A tyrosine on a strand of the target, flanked by other aromatic residues and close to a pair of prolines, marks the site that this 67-residue minibinder covers. The target is a Cyanovirin-N domain-containing protein from Rachicladosporium, possibly just one domain of it. All structures here are modeled, and every verdict on binding is a prediction drawn from them, not a measurement.

Target sequence: MQFFTNRVALLLALSTAVLGATTTDSGYADSCRNLDVYAPNTDTNGNKPYYELYGSCKGYGAFEPPTNLRLDYCLGNSKGRLTAQKGKPLEAGCRNFTLTGSVLFANCDNGKGNFTATSFDLNTIVGNEQGVLTCYGKTGA

Starting binder sequence: NLFFERYKFIFDFIEEYGDKMSDEEIRKSLKKKGRKKFPTKNPKVNKLFEEWLDKEIDRLLEELRKQ

A model of the two together, with the target as the first chain:
């Protein structure tokens, strides 16, 4: 078996899928599946929780590699409302995250001691760049 | 680019060890090394990563064996 032949076969296997899905600034929901929010409770070491959108998104090829994106890159809490690019960090002021379709739901601190229900359609600000979730020029893993 | 880094990781491993290991040894090794090379604190992402690896390893090995 030739070394060079194996390399060509692997490159051909990758290249048959060069025309993968890409949505640069929004619209991730059309090309991703198995989407959910990872929102753990405060861990026992005192570290603050982190919140991620995660799933499998189409990239190059026929397969959808896993990807995850910190929600803090995309959203903040403005007086109890989820807001794009603005507001206080989510991990200190929002809880009870759920995802229905592309709409993120949470209860966020309004700055006056109350948590108010709020939602945000992530499809308006989250994209898929070659299998990697993105928002506002920031890329996930 | 992370997408290409993941594929290069698989490609380089299979090229070096693909004819020296069984399919199951390849899967175990790539999963172990992949967790170290692409770390995440999210266990759901780790699970998706291993599922993706299983599919891609099978696809690439099948393509190599056709040649």

## Design 1: the end of helix 3

What happens when the starting binder receives E63->S and L64->F?

The calculation rates the pair about level with the start, which remains the best design so far. Binder position 63 only grazes target A9 with either side chain. Binder L64 lies against target N6 and L10, whereas the phenylalanine meets target F3, so one patch of contact may simply replace another.

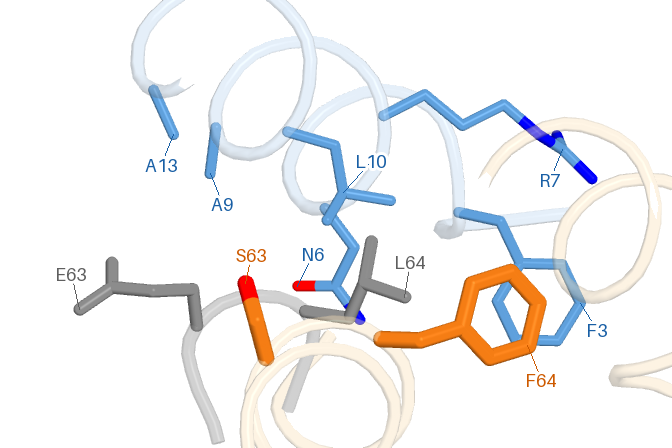
E63->S and L64->F near target F3, N6, A9 and L10, with old side chains gray, new ones orange and target residues blue. Each close-up shows one of several predicted models, with close polar atoms joined by dashes; the text follows the consensus of the predictions, so the two can differ.

## Design 2: position 48

How does L48->H in helix 3 fare?

It is disfavored by the calculation. Binder L48 rests on target strand residues Y54 and G55, and the histidine variant cannot be placed reliably. A polar, rigid ring probably suits this surface less well than a nonpolar chain.

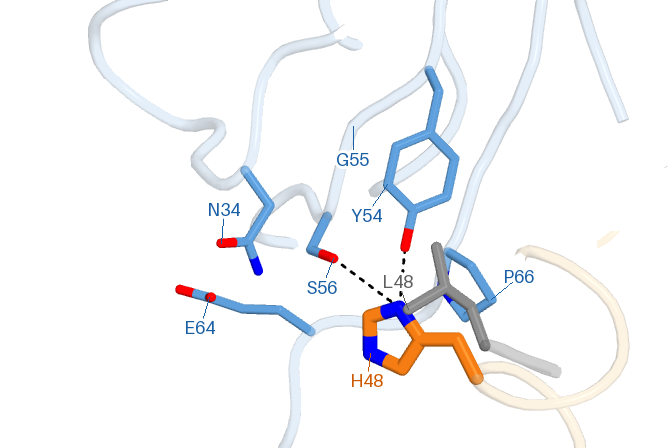
L48->H beside target Y54, G55 and P66.

## Design 3: the loop before helix 3

What does K41->G do?

The calculation disfavors it. Binder K41 leans against target Y50. Glycine removes the side chain and loosens the backbone, and either could matter, but the variant has no dependable pose to show which.

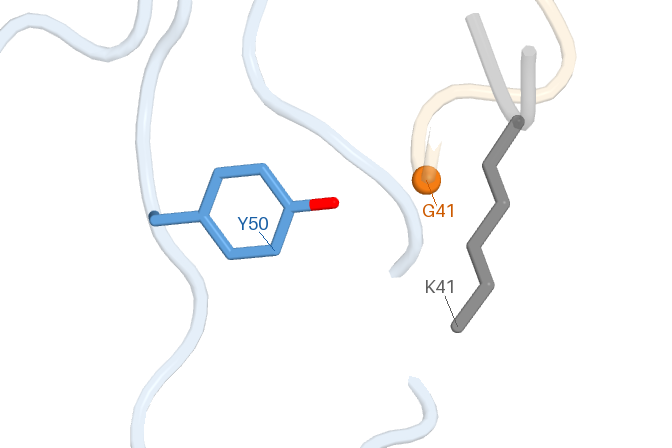
K41->G next to target Y50.

## Design 4: early helix 1

What follows from F4->Q together with R6->I?

This design is disfavored, and its placement is uncertain. At the start, binder F4 contacts target Y60, while binder R6 lies along target P66 and hydrogen-bonds to its backbone. Glutamine lacks the aromatic ring and isoleucine's side chain cannot donate that bond, but neither mutation can be singled out.

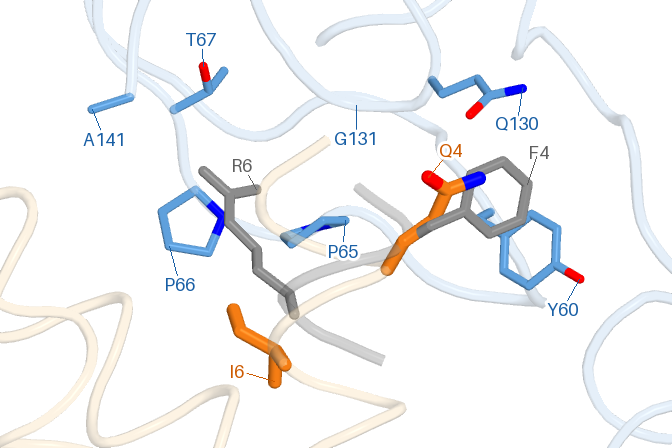
F4->Q and R6->I near target Y60, P65 and P66.

## Design 5: a charge reversal

How does the calculation respond to K55->E in helix 3?

It shows no real preference, and the mutation is not kept. Binder K55 sits near the similarly positive target R33. Glutamate removes that pairing but finds no lasting partner, and binder L64 loses touch with target N6 and L10. Any relief from repulsion may be small or offset.

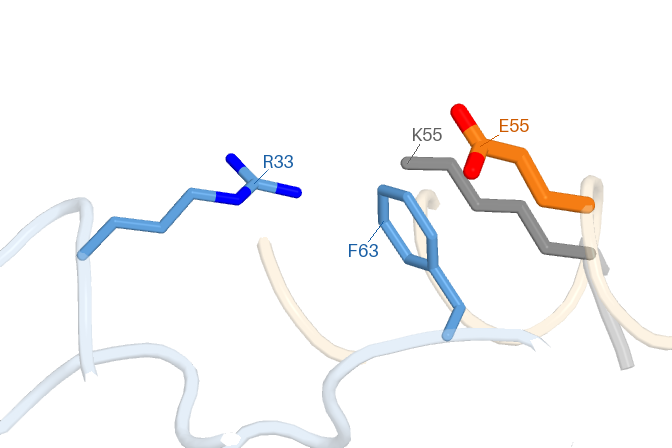
K55->E with target R33 and F63.

## Design 6: loop and helix together

What comes of combining K41->G with I57->V?

The combination is disfavored and yields no trustworthy pose. Binder I57, in helix 3, has no stable contact with the target to begin with. Since K41->G is disfavored alone, the change beside target Y50 is a plausible cause here too.

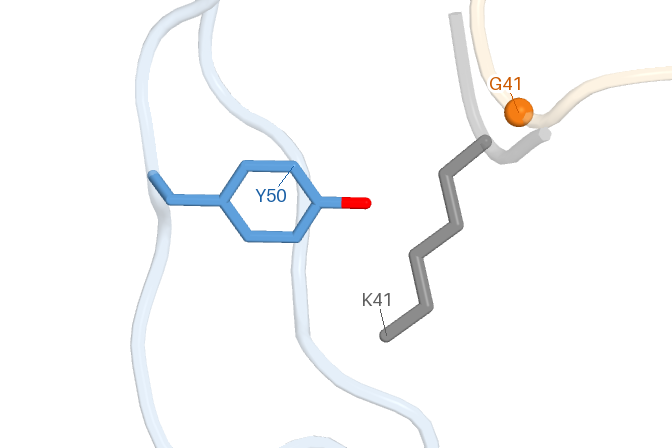
K41->G, one mutation of this pair, beside target Y50.

## Design 7: an added hydroxyl

Where does F49->Y in helix 3 leave the binder?

It is neither favored nor disfavored, so the start stays in place. Both rings lie against target P66, and the added hydroxyl picks up no new partner on the target.

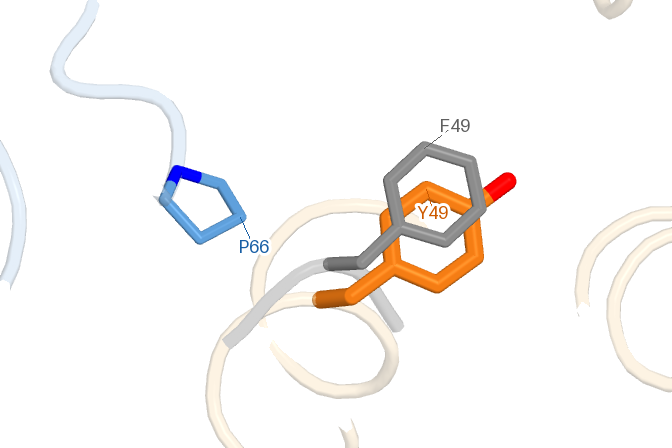
F49->Y beside target P66.

## Design 8: position 42

What is the effect of N42->F in the binder's loop?

The calculation disfavors the mutation. Binder N42 touches target Y38 and hydrogen-bonds to target E52. A phenylalanine side chain cannot make that bond and may be too bulky, although no reliable pose is available to check.

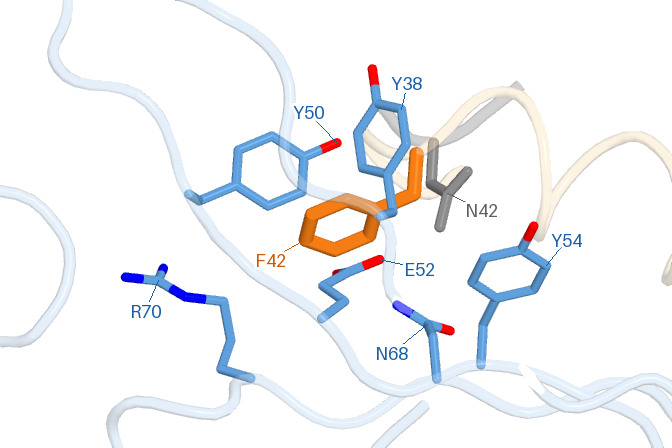
N42->F, laid onto the earlier design's pose, among target Y38, Y50, E52 and Y54.

## Design 9: the amino terminus

How does N1->M compare with the start?

It is favored by the calculation and becomes the best design so far. Binder N1 hydrogen-bonds to target Q130, while methionine holds no steady contact. The binder shifts, bringing its F3, W52 and R59 against target G61, F63 and A62, respectively, as its F11 and L64 leave target R7 and L10. The benefit may therefore be indirect, through a closer fit to the loop carrying target F63.

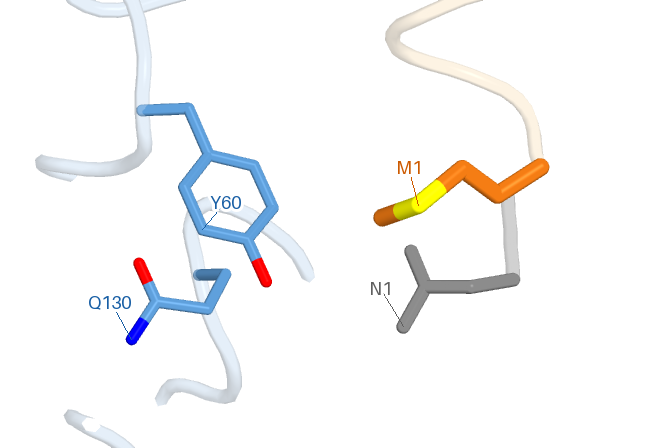
N1->M with target Y60 and Q130.

## Design 10: positions 11 and 67

With M1 carried forward, what do F11->H and Q67->W do?

The prediction hardly moves, and neither is kept. Binder F11 now has no stable contact, and histidine only brushes target L10. Binder position 67 stays unengaged. In the shifted pose, binder Y7 gains contact with target Y60 and a hydrogen bond to the target F63 backbone, while the losses include binder R6's bond to target P66. These changes may cancel.

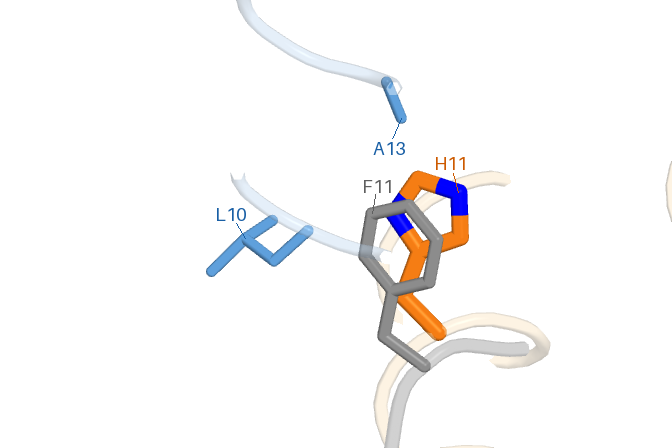
F11->H near target L10 and A13, with the old binder laid onto the new pose.

## Design 11: position 4

How is F4->Y in helix 1 judged?

It is disfavored. Binder F4 has no lasting target contact in the best design so far, and tyrosine merely skims target L14. The pose moves, separating binder F3 from target G61 and binder W52 and K55 from target F63. Reduced contact with that loop may explain the result.

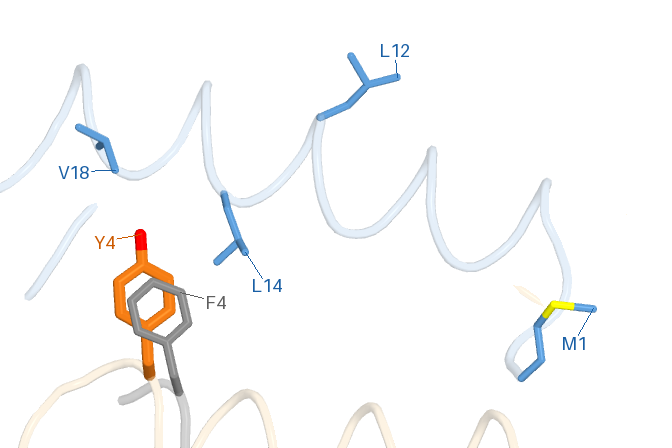
F4->Y near target L12, L14 and V18.

## Design 12: along helix 3

What results from V45->F plus E56->M?

The calculation favors the pair, and both join M1 in the best design so far. Binder V45 contacts target Y54, P66 and N68; phenylalanine keeps these and also reaches T67. Binder M56 meets target F63 as glutamate does, but without placing a charge by the ring. The pose shifts too, with binder R6 trading its bond to target P66 for one to the G140 backbone and touching V132 and A141. Fuller nonpolar packing is a reasonable explanation, though the credit cannot be divided.

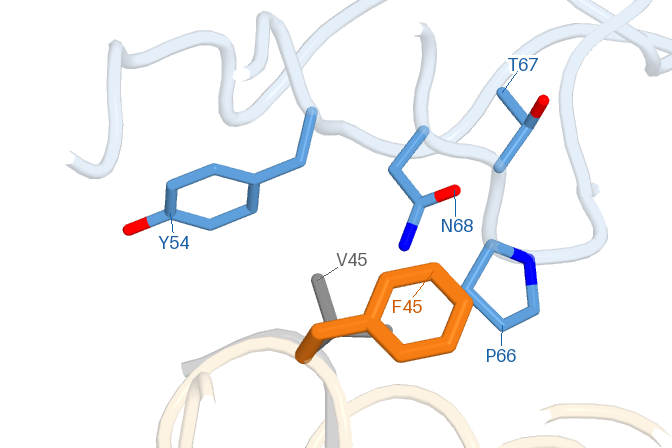
V45->F among target Y54, P66, T67 and N68.

## Design 13: positions 4 and 48

How do F4->L and L48->M fare on this background?

Together they are favored, and both are carried forward. Binder L48 by now touches only target Y54, whereas methionine spans Y54, G55 and P66. Its flexible, nonpolar chain may follow this surface better than leucine or the earlier histidine. Binder position 4 has no steady contact either way, but could act indirectly. Elsewhere, binder F3 gains target F63 as binder W52 leaves it, binder T40 hydrogen-bonds to target Y50, and binder R6 releases target G140 and A141.

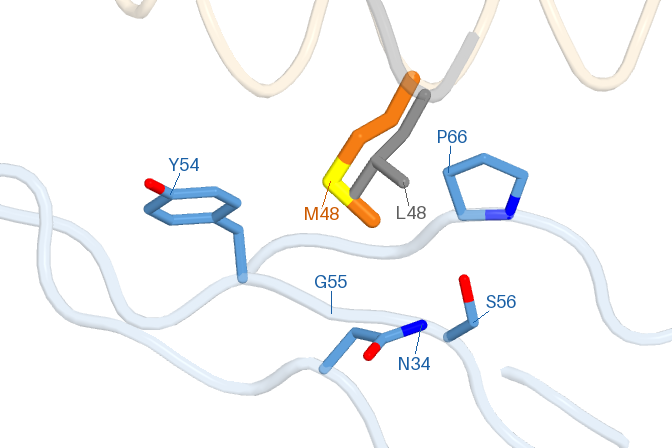
L48->M beside target Y54, G55 and P66.

## Design 14: position 64

What does L64->F do without an accompanying mutation?

Here it is disfavored. Neither side chain holds onto the target. Binder M1 loses a contact it has by now acquired with target Y60, while binder R6 regains target G140 and A141. These contacts do not clearly explain the outcome.

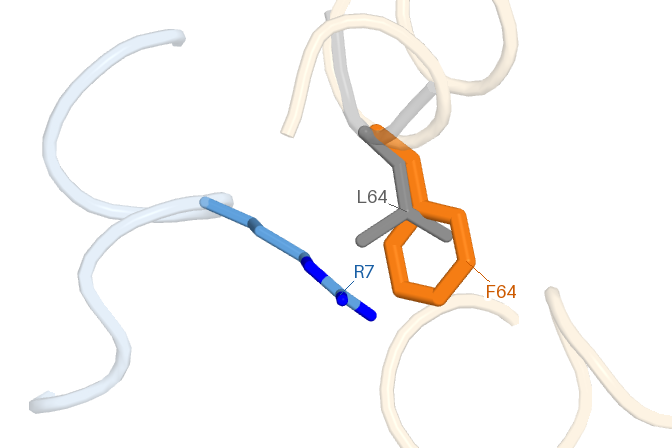
L64->F with target R7.

## Design 15: the start of helix 1

What is the verdict on L2->Y?

The calculation disfavors it. Binder L2 nestles against target E129 and Q130, and its backbone hydrogen-bonds to Q130. Tyrosine keeps only a glancing contact with Q130, suggesting that the larger ring fits poorly. New contacts from binder R6 and K41 apparently do not compensate.

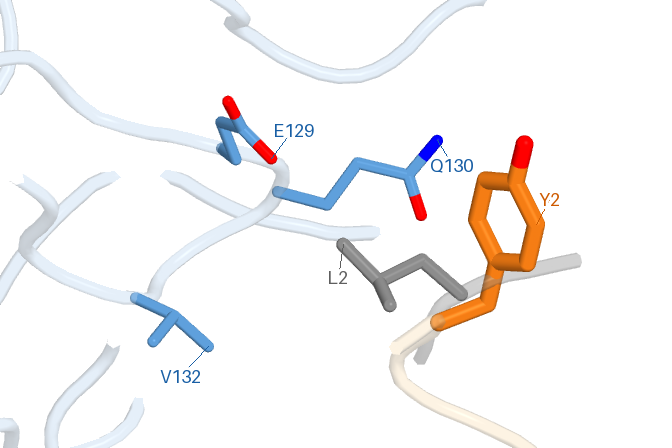
L2->Y near target E129, Q130 and V132.

## Design 16: positions 41 and 52

How does K41->G turn out when paired with W52->F?

This pair is disfavored. Binder G41 retains lysine's backbone hydrogen bond to target Y38 but loses the contact with Y50, and neighboring binder T40 loses its bonds to target Y50 and E52. In helix 3, binder F52 keeps tryptophan's contacts with target P65 and P66 and adds F63. The earlier glycine results point toward the loop, though W52->F is never tested alone.

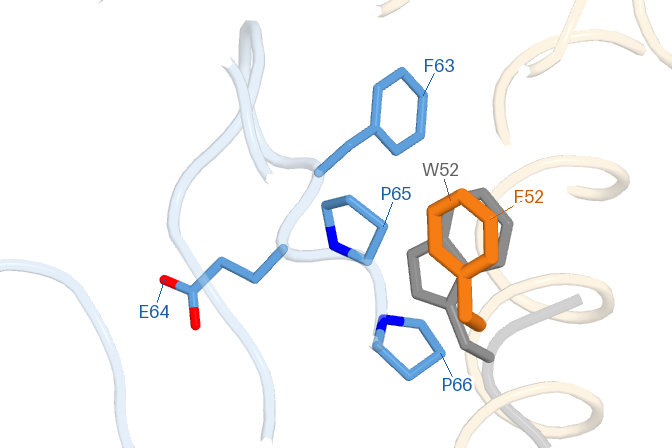
W52->F beside target F63, P65 and P66.

## Design 17: positions 2 and 49

What happens with L2->M and F49->E?

The calculation strongly disfavors them. Binder M2 loses leucine's hold on target E129 and Q130, while binder position 49 only skirts target P66 before and after. The pose shifts, with helix 1 gaining contacts to target N6, L10 and L14 as binder F3, R6 and T40 lose theirs to target F63, V132 and Y50, respectively. The lost leucine or a new charge among nonpolar neighbors could be responsible.

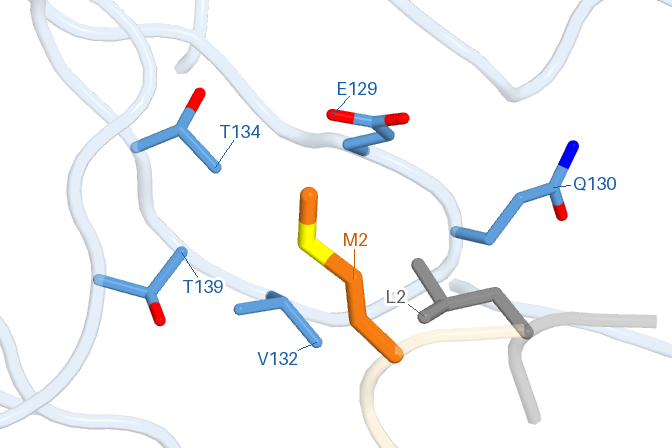
L2->M near target E129, Q130 and V132.

## What the target wants

The best design overall is design 13, carrying N1->M, F4->L, V45->F, L48->M and E56->M. The calculation favors it over the start by a wide margin and predicts its interface with confidence.

Final binder sequence: MLFLERYKFIFDFIEEYGDKMSDEEIRKSLKKKGRKKFPTKNPKFNKMFEEWLDKMIDRLLEELRKQ

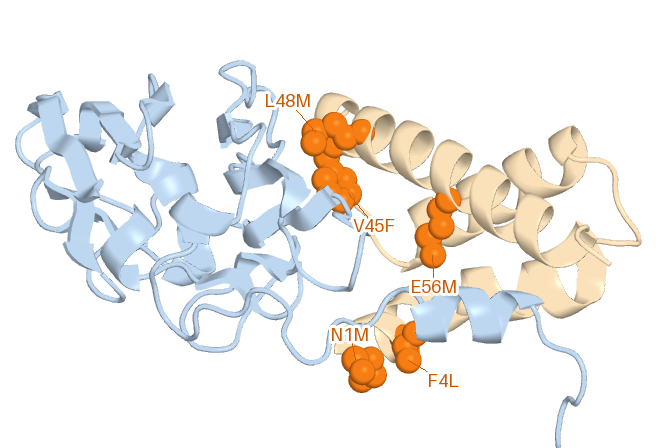
The final complex, with the target pale blue, the binder pale orange and side chains that differ from the start as orange spheres.

The predictions favor a nonpolar face on helix 3: an aromatic F45 and a flexible M48 over target Y54 and P66, W52 on target P65 and P66, and M56 against target F63. Support for F45, M48 and M56 comes from paired mutations. In the preceding loop, they favor keeping binder K41 along target Y50 and the small, polar T40 and N42 within hydrogen-bonding reach of target E52. At the amino terminus, the preferred design again uses nonpolar side chains, with binder M1 and F3 on target Y60 and binder L2 against target E129 and Q130.

The predictions argue against glycine at binder position 41, phenylalanine at 42, histidine at 48, tyrosine at 2 or 4 and, in the final design, phenylalanine at 64. They also disfavor F4->Q with R6->I and, most strongly, L2->M with F49->E.